# A helical minibinder on the loops of a DUF72 protein

The surface covered by this 64-residue minibinder consisted mainly of two loops and the edges of nearby helices on a DUF72 domain-containing protein from Myxococcota. One loop offered prolines, small polar side chains and backbone groups, and the other a leucine close to acidic residues. All structures and binding outcomes described here were computed, and none was measured.

Target sequence: MATRLHIGARELRGELAAYAKRFDYLEVRGLDAQNLRLAPSTATLKRWRKAVPPQFEFGVVAGPNLSALRPGSALDTELEAMLATATTLEARVLLIQTPPSVTPGKLWRDRLAGVLDRLRSEVTTLVWEPTGLWELDEAAAQAKKWGVTLAVDPARDEVPAGSVSYGRLRAIGGTRAFSTAALERIAAKIGERRDAYVIIETTSALKEGKTLRGLLRGTSSKKRGGLGRLIRPRGAPLNVRDDEQEE

Starting binder: MSSRDLLMALEPATPEERAKFAKRHRPRLQRQYNKTPDGREFFRSLMAGDDARAIAALRRIVAR

A model of the two together, with the target as the first chain:
Amino acid sequence: MATRLHIGARELRGELAAYAKRFDYLEVRGLDAQNLRLAPSTATLKRWRKAVPPQFEFGVVAGPNLSALRPGSALDTELEAMLATATTLEARVLLIQTPPSVTPGKLWRDRLAGVLDRLRSEVTTLVWEPTGLWELDEAAAQAKKWGVTLAVDPARDEVPAGSVSYGRLRAIGGTRAFSTAALERIAAKIGERRDAYVIIETTSALKEGKTLRGLLRGTSSKKRGGLGRLIRPRGAPLNVRDDEQEE
Amino acid sequence: MSSRDLLMALEPATPEERAKFAKRHRPRLQRQYNKTPDGREFFRSLMAGDDARAIAALRRIVAR
């Protein structure tokens, strides 16, 4: 079976129907207990679901109090909003991006475990994206124990094994674009799996997404007979930068 | 990791977490922070477990 690709950009600009012609995935944010009136209404969420084809996916991102694991009513409100939003959008992904204050210590592991336990039965895929002092190997081991997907930047890090991957290709240094060679390395790290989510946060996300789709489709062809090796997608832009080793 | 990212990561950490980080990343930190007096102060203080001094030095590095 070919990998199901879910490629999204940093954010929605303009009409969702137009976005969905170019991308397969959108992260839905704004579930801040202090500002829920600014979050998409139920009516807006229903309109969004209808405006995109069935295979287009939404991921719902935890609000700031939930992400920071601050016990209290604000966290509970954001968790409820997250689940309601996911239900209305038929989202398969819930994403928790923890800030640096959520360290690898026992207190924070216990708090995150508790939140994950409240969400586990409600969604197909839980994704955790740590920041701060978490080492990749430490975070990957912990995510495996919890049965959740670890979000990584495939341009910098290895992609953990598993049926689902979640990658964020960050824009470093402003308008930087990934070379074809860099995208080939990224595609190789993703490999074949059931589902691969990739959020491309550069200003070249459309072109880079097209290139990545071609590369990952070629990877699936290699498993069927070894064809597609070394073939660049037709029309893929040539990258003006060959090699990246920043940070 | 940029110095700003490192500051944001180290400030909320416990002394034990900082010490584990320092031990694991000693060669990289030594290379990254050996070129200026504040960098050397940061590295030396962090390795010695003097977290207040290390964080103060790192703040000066970030402020430049």
């Amino acid at each position: 079976m070919a990998t199901r690709l879910h490629i999204g950009a940093r954010e929605l600009r303009g009409e969702l129907a137009a976005y969905a012609k170019r991308f397969d995935y959108l992260e839905v944010r704004g579930l801040d207990a202090q500002n829920l009136r600014l979050a998409p209404s139920t009516a807006t969420l229903k309109r969004w679901r209808k405006a995109v084809p069935p295979q287009f996916e939404f991921g719902v991102v935890a609000g700031p109090n939930l992400s920071a694991l601050r016990p209290g009513s604000a966290l509970d409100t954001e968790l409820e909003a997250m689940l309601a939003t996911a239900t209305t959008l038929e989202a398969r992904v819930l994403l928790i991006q923890t800030p640096p204050s959520v360290t690898p210590g026992k207190l924070w592991r216990d708090r995150l475990a508790g939140v994950l336990d409240r969400l586990r039965s409600e969604v197909t895929t839980l994704v955790w994206e740590p920041t701060g002092l978490w080492e990749l190997d430490e975070a990957a081991a912990q995510a495996k124990k919890w049965g959740v997907t670890l979000a990584v930047d495939p341009a910098r890090d290895e992609v953990p094994a598993g049926s689902v991957s979640y990658g964020r290709l960050r824009a470093i240094g402003g308008t930087r674009a990934f070379s074809t060679a860099a995208l080939e390395r990224i595609a190789a790290k993703i490999g074949e799996r059931r589902d691969a989510y990739v959020i491309i946060e550069t200003t070249s996300a459309l072109k880079e997404g097209k290139t990545l789709r071609g590369l990952l489709r070629g990877t699936s062809s290699k498993k069927r007979g070894g064809l597609g090796r070394l073939i660049r997608p037709r029309g893929a832009p040539l990258n003006v930068r060959d090699d990246e080793q920043e940070e | 990791m940029s110095s700003r990212d490192l500051l944001m990561a180290l400030e909320p950490a416990t002394p034990e977490e900082r010490a584990k980080f320092a031990k694991r990343h000693r060669p990289r930190l030594q290379r990254q922070y050996n070129k200026t007096p504040d960098g050397r102060e940061f590295f030396r203080s962090l390795m010695a477990g003097d977290d207040a001094r290390a964080i103060a030095a790192l703040r000066r590095i970030v402020a430049r």

At the start, binder helix 1 rested against target P100, S101, G132 and L133, while helix 2 met target T103, G105, L133 and E135. Each mutant was made from and compared with the parent, meaning the best design at that point.

## Helix 2 across the target loops

Introducing E17D into the binder sharply lowered its predicted affinity. In the parent, E17 lay against target T103 and hydrogen-bonded to it and to the backbone of target G105. The mutant had no reliable placement on the target. Aspartate keeps the charge but is one methylene shorter, so it may have lacked the necessary reach in this parent.

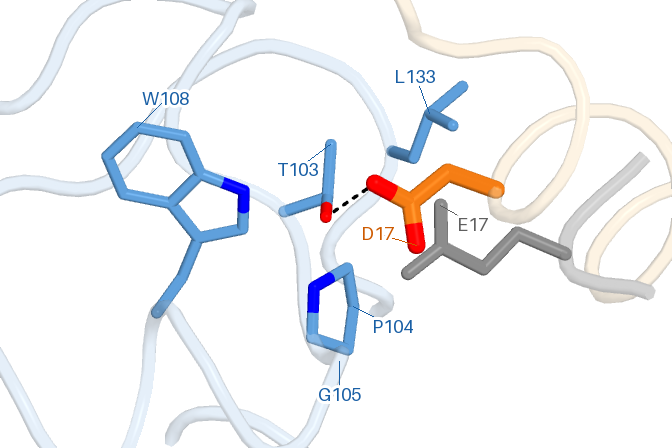
E17D, with the old side chain in gray, the new one in orange, and target T103, P104, G105, W108 and L133 in blue. Here and below, any dashes link polar atoms that lie close in one sampled model; the text counts only contacts that most of the models share.

The R24Y mutant was modelled as a far worse binder than the parent. Binder R24 had rested against target E135, and with tyrosine the bound arrangement became uncertain. A flexible, positive side chain probably suited that acidic neighbour better than a neutral ring.

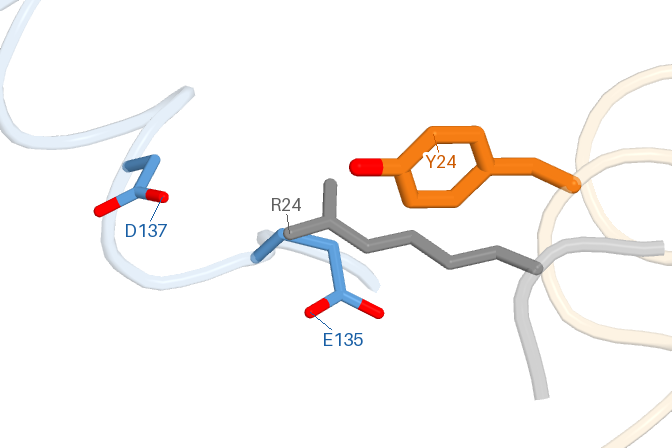
R24Y beside target E135 and D137.

With F21Y applied, predicted binding was roughly maintained. Either ring at binder position 21 sat against target L133, suggesting that the added hydroxyl fitted without disturbing the hydrophobic contact. The edit was not carried forward.

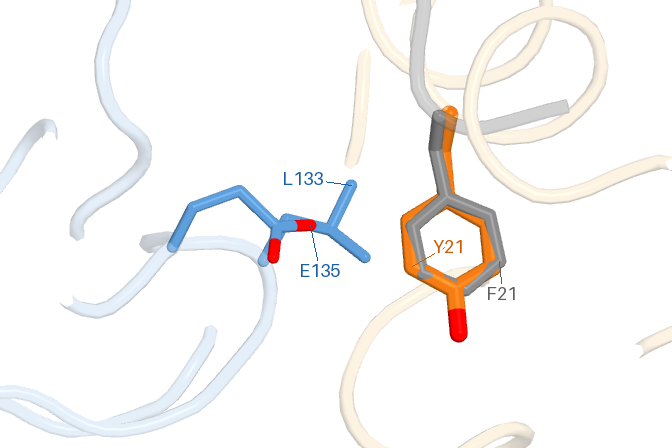
F21Y beside target L133 and E135.

E17V seemed to hurt predicted binding badly. Valine's short, nonpolar side chain cannot make the glutamate's hydrogen bonds to target T103 and G105, a plausible reason why no convincing complex emerged.

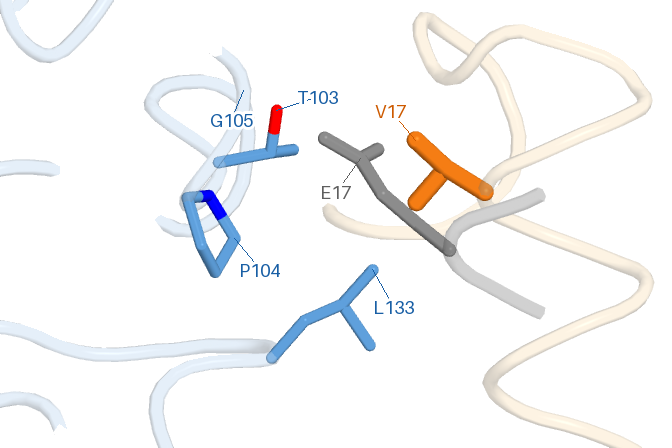
E17V with target T103, P104, G105 and L133.

## The helical face over target P100, L133 and E135

The binder bearing M8W underperformed the parent in the predictions. M8, on helix 1, had only grazed target P100, and the tryptophan mutant could not be placed with confidence. The bulky indole may have been harder to accommodate than a flexible methionine.

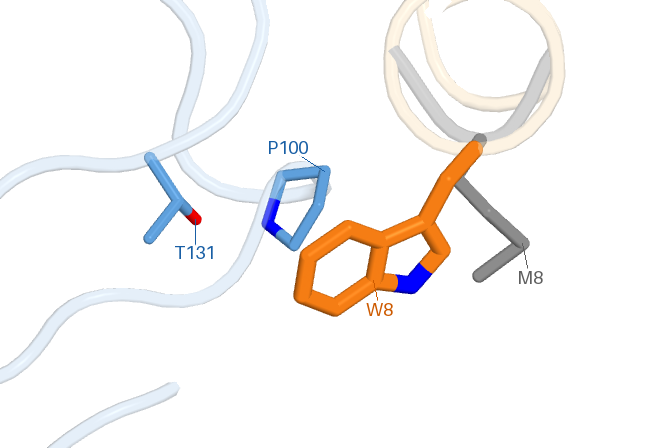
M8W near target P100 and T131.

Introducing H25M into helix 2 lowered the binder's computed affinity and left its position on the target unsettled. The histidine had hydrogen-bonded to target E135. Methionine has no side-chain donor to offer a carboxylate, which probably contributed to the loss.

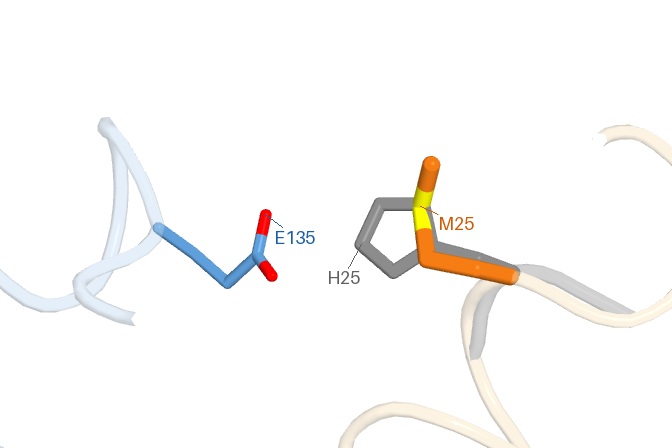
H25M near target E135, with the mutant overlaid on the parent's bound position.

The F21M mutant looked like a far worse binder than the parent in the model. The phenylalanine had covered target L133, whereas methionine gave no dependable complex. Since tyrosine had been tolerated, this position seemed to need a broad aromatic face as well as hydrophobicity.

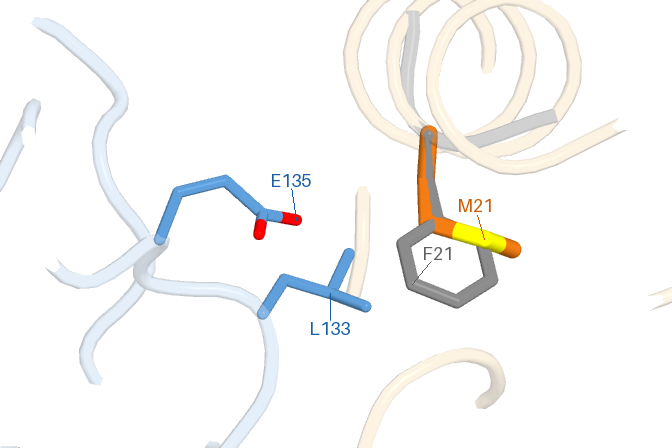
F21M overlaid on the parent's bound position, with target L133 and E135.

With A9F applied, predicted binding was greatly reduced. Binder A9 had tucked against target G132 and L133, and the mutant found no well-defined fit. Alanine and glycine allow backbones to approach closely, so a phenyl ring there probably held helix 1 away from the loop.

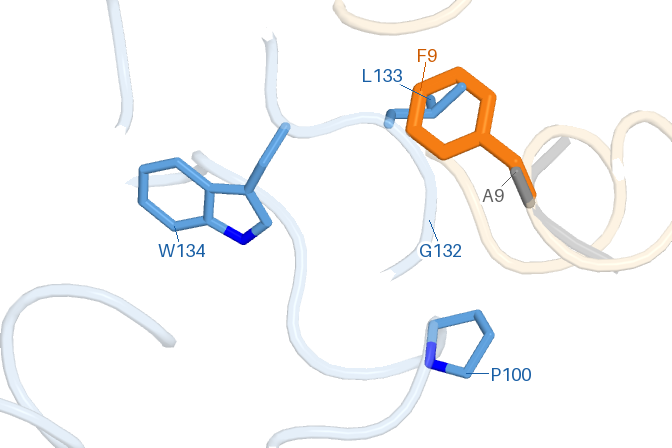
A9F overlaid on the parent's bound position, with target P100, G132, L133 and W134.

## The end of helix 1 and the rim of the interface

S2R+P12N seemed to help predicted binding, and this mutant became the parent. Binder position 2, in the N-terminal loop, made no lasting target contact as either serine or arginine. At the end of helix 1, P12 had touched target P100 and S101, while N12 kept only S101. Elsewhere, binder M8 settled against target P100 and S101, and binder E17 against target P104. Replacing the rigid proline may have let the helix seat differently, but neither edit was tried alone, so the credit belonged to the pair.

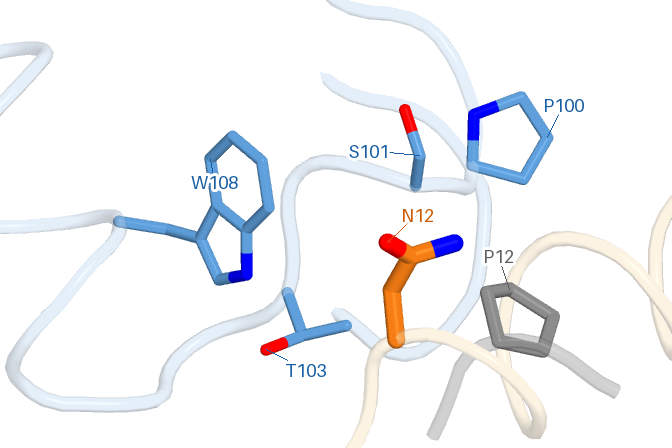
P12N with target P100, S101, T103 and W108.

The binder bearing N12L fell far short of the parent in predicted binding. The asparagine had lain against target S101, and with leucine no trustworthy arrangement remained. The side chains are similar in size, so the leucine's nonpolar, branched shape may have been a poor match for this polar loop.

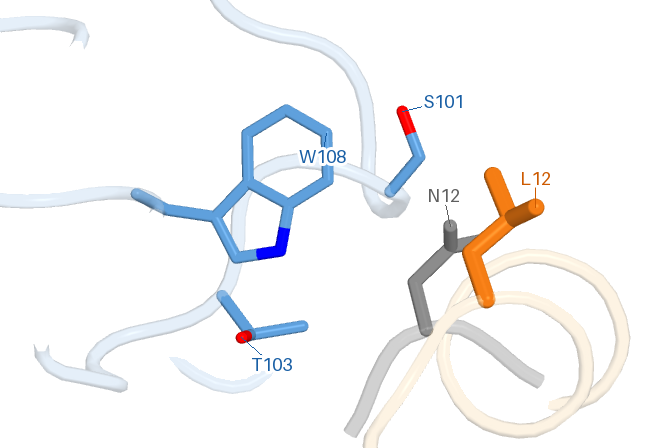
N12L with target S101, T103 and W108.

Introducing R26K left the expected affinity about the same, and the parent kept its arginine. Neither side chain engaged the target consistently from this helix 2 position, and the swap preserved the positive charge.

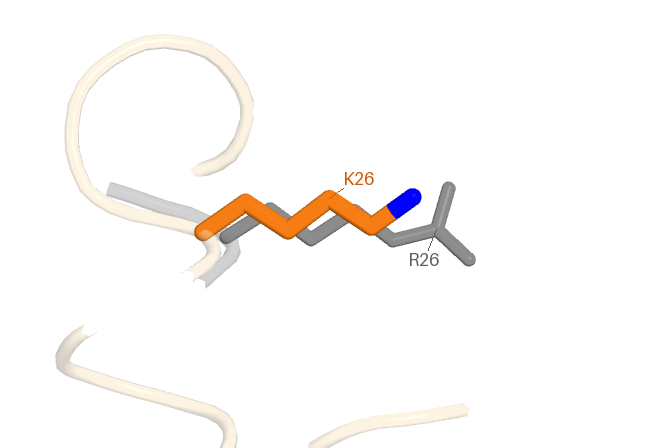
R26K, with no target residue near enough to be drawn.

The N12F mutant was predicted to bind neither better nor worse than the parent, so N12 stayed. Phenylalanine retained the contact with target S101 and also reached target W108. Aromatic packing may have compensated for the lost amide in a way that leucine could not.

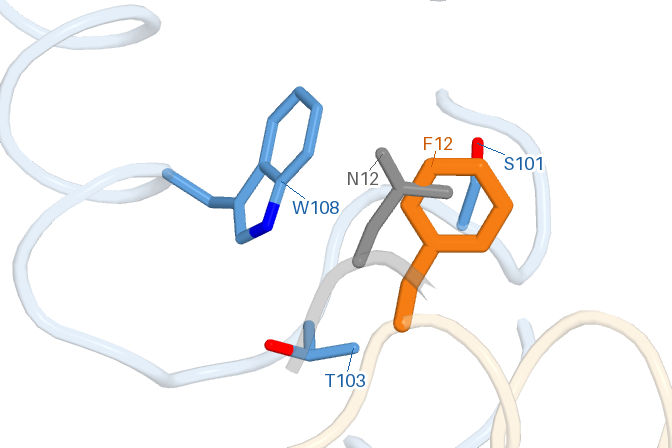
N12F with target S101, T103 and W108.

With M1H applied, modelled binding was reduced. In this parent, the binder's N-terminal methionine leaned on target G132. Histidine held no persistent contact and the binder shifted on the target, suggesting that the methionine had helped to position it.

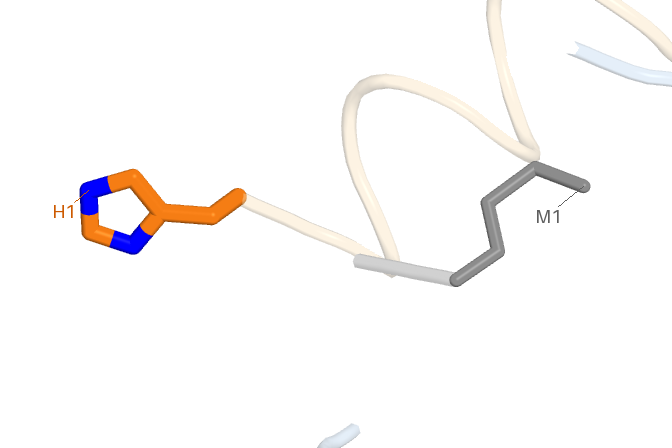
M1H, with the parent overlaid on the mutant's bound position and no target residue near enough to be drawn.

## Helix 2 and the N-terminus against the loops

F21Y, made in the parent carrying S2R+P12N, seemed to help predicted binding and was carried forward. Tyrosine met target L133 as phenylalanine had, while binder E17 lost its contact with target P104. These contacts did not explain the gain. The same edit had been neutral in the starting binder, so its value depended on the surrounding sequence.

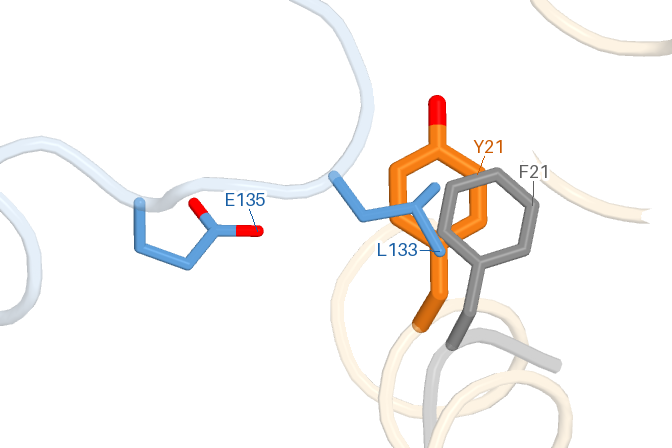
F21Y beside target L133 and E135.

The binder bearing E17D outperformed the parent in the predictions and replaced it. D17 kept the hydrogen bond to the backbone of target G105 but gave up the one to target T103. That threonine instead gained a backbone hydrogen bond with binder N12 and a packing contact with binder A13, while binder K20 formed a salt bridge with target E138.

This edit had been very damaging in the starting binder. With S2R+P12N+F21Y present, the shorter side chain may have allowed a closer fit in which neighbouring residues took over at target T103. Asparagine at binder position 12 also has a backbone NH that proline lacks, although no mutant isolated its role in the reversal.

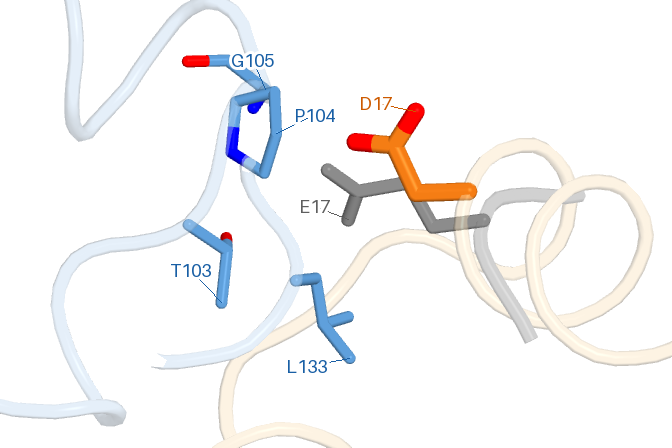
E17D with target T103, P104, G105 and L133.

Introducing D17E+H25N lowered the computed affinity steeply. The restored glutamate hydrogen-bonded to target T103 again and still reached the backbone of target G105. However, binder N12 lost its backbone hydrogen bonds with target T103 and W108, along with its packing against that tryptophan. Binder N25 only brushed target E135, where histidine had made a hydrogen bond. Both edits plausibly contributed, since one undid a favourable change and the other removed a polar contact, but their shares could not be separated.

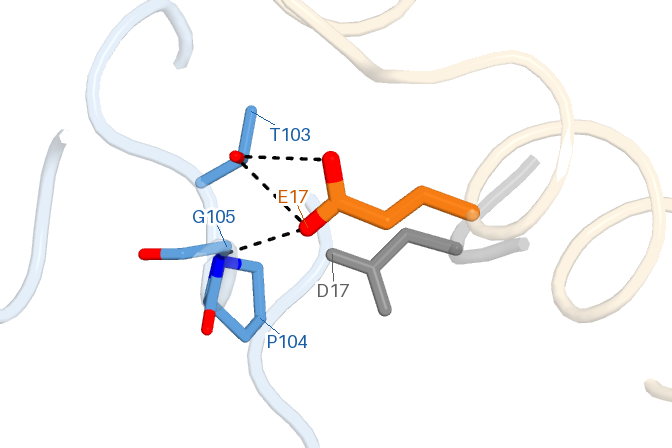
D17E with target T103, P104 and G105.

The M1E mutant was modelled as a worse binder than the parent. Like histidine, glutamate failed to maintain the methionine's contact with target G132. A flexible, nonpolar side chain probably lay against that glycine more readily than a polar or charged one.

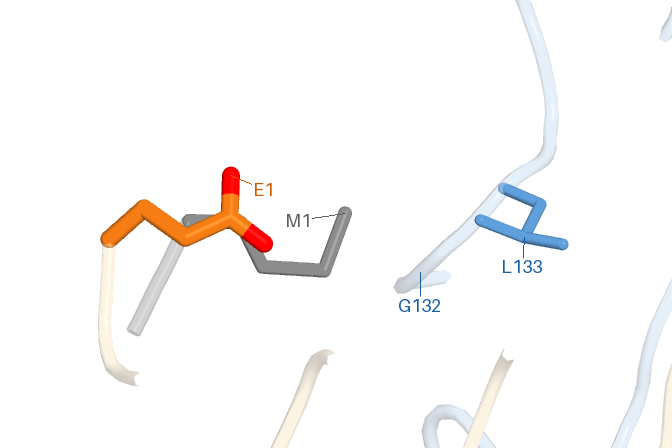
M1E near target G132 and L133.

## The interface as a whole

The best design carried S2R+P12N+E17D+F21Y. It ranked far above the starting binder in predicted binding, and its interface was modelled with confidence.

Best design: MRSRDLLMALENATPEDRAKYAKRHRPRLQRQYNKTPDGREFFRSLMAGDDARAIAALRRIVAR

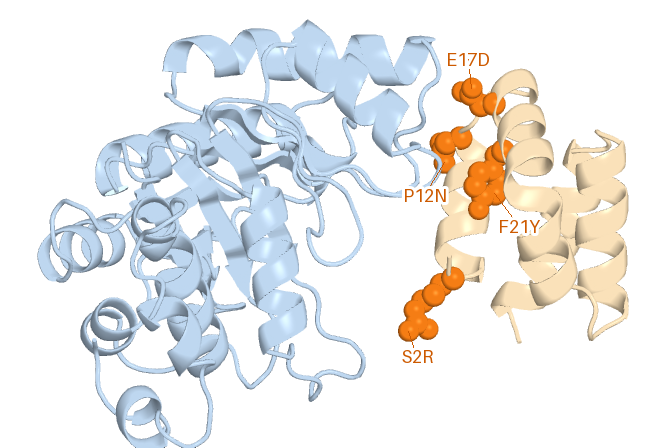
The whole complex, with the target in pale blue, the binder in pale orange and the side chains changed by S2R+P12N+E17D+F21Y as orange spheres.

Around target G132 and L133, the predictions favoured methionine at binder position 1, a small side chain at 9 and an aromatic ring at 21, with tyrosine preferred once S2R+P12N was present. At the acidic edge they favoured positive charge and hydrogen-bond donors. In the best design, binder R24 formed a salt bridge and H25 a hydrogen bond with target E135, while binder K20, which was never varied, paired with target E138.

Along target P100 to W108, the favoured design placed binder D5 and M8 against target P100 and used binder N12 and A13 to hold target T103. Phenylalanine was tolerated at position 12 in the parent where it was tried. Position 17 did best with a carboxylate facing the backbone of target G105: glutamate in the starting binder, and aspartate alongside the other retained edits.

The predictions argued against large rings at binder positions 8, 9 and 24, histidine or glutamate at 1, leucine at 12, valine at 17, and methionine at 21 or 25. Overall, they favoured close nonpolar packing around target L133, flanked by polar side chains whose reach matched the way the rest of the binder sat.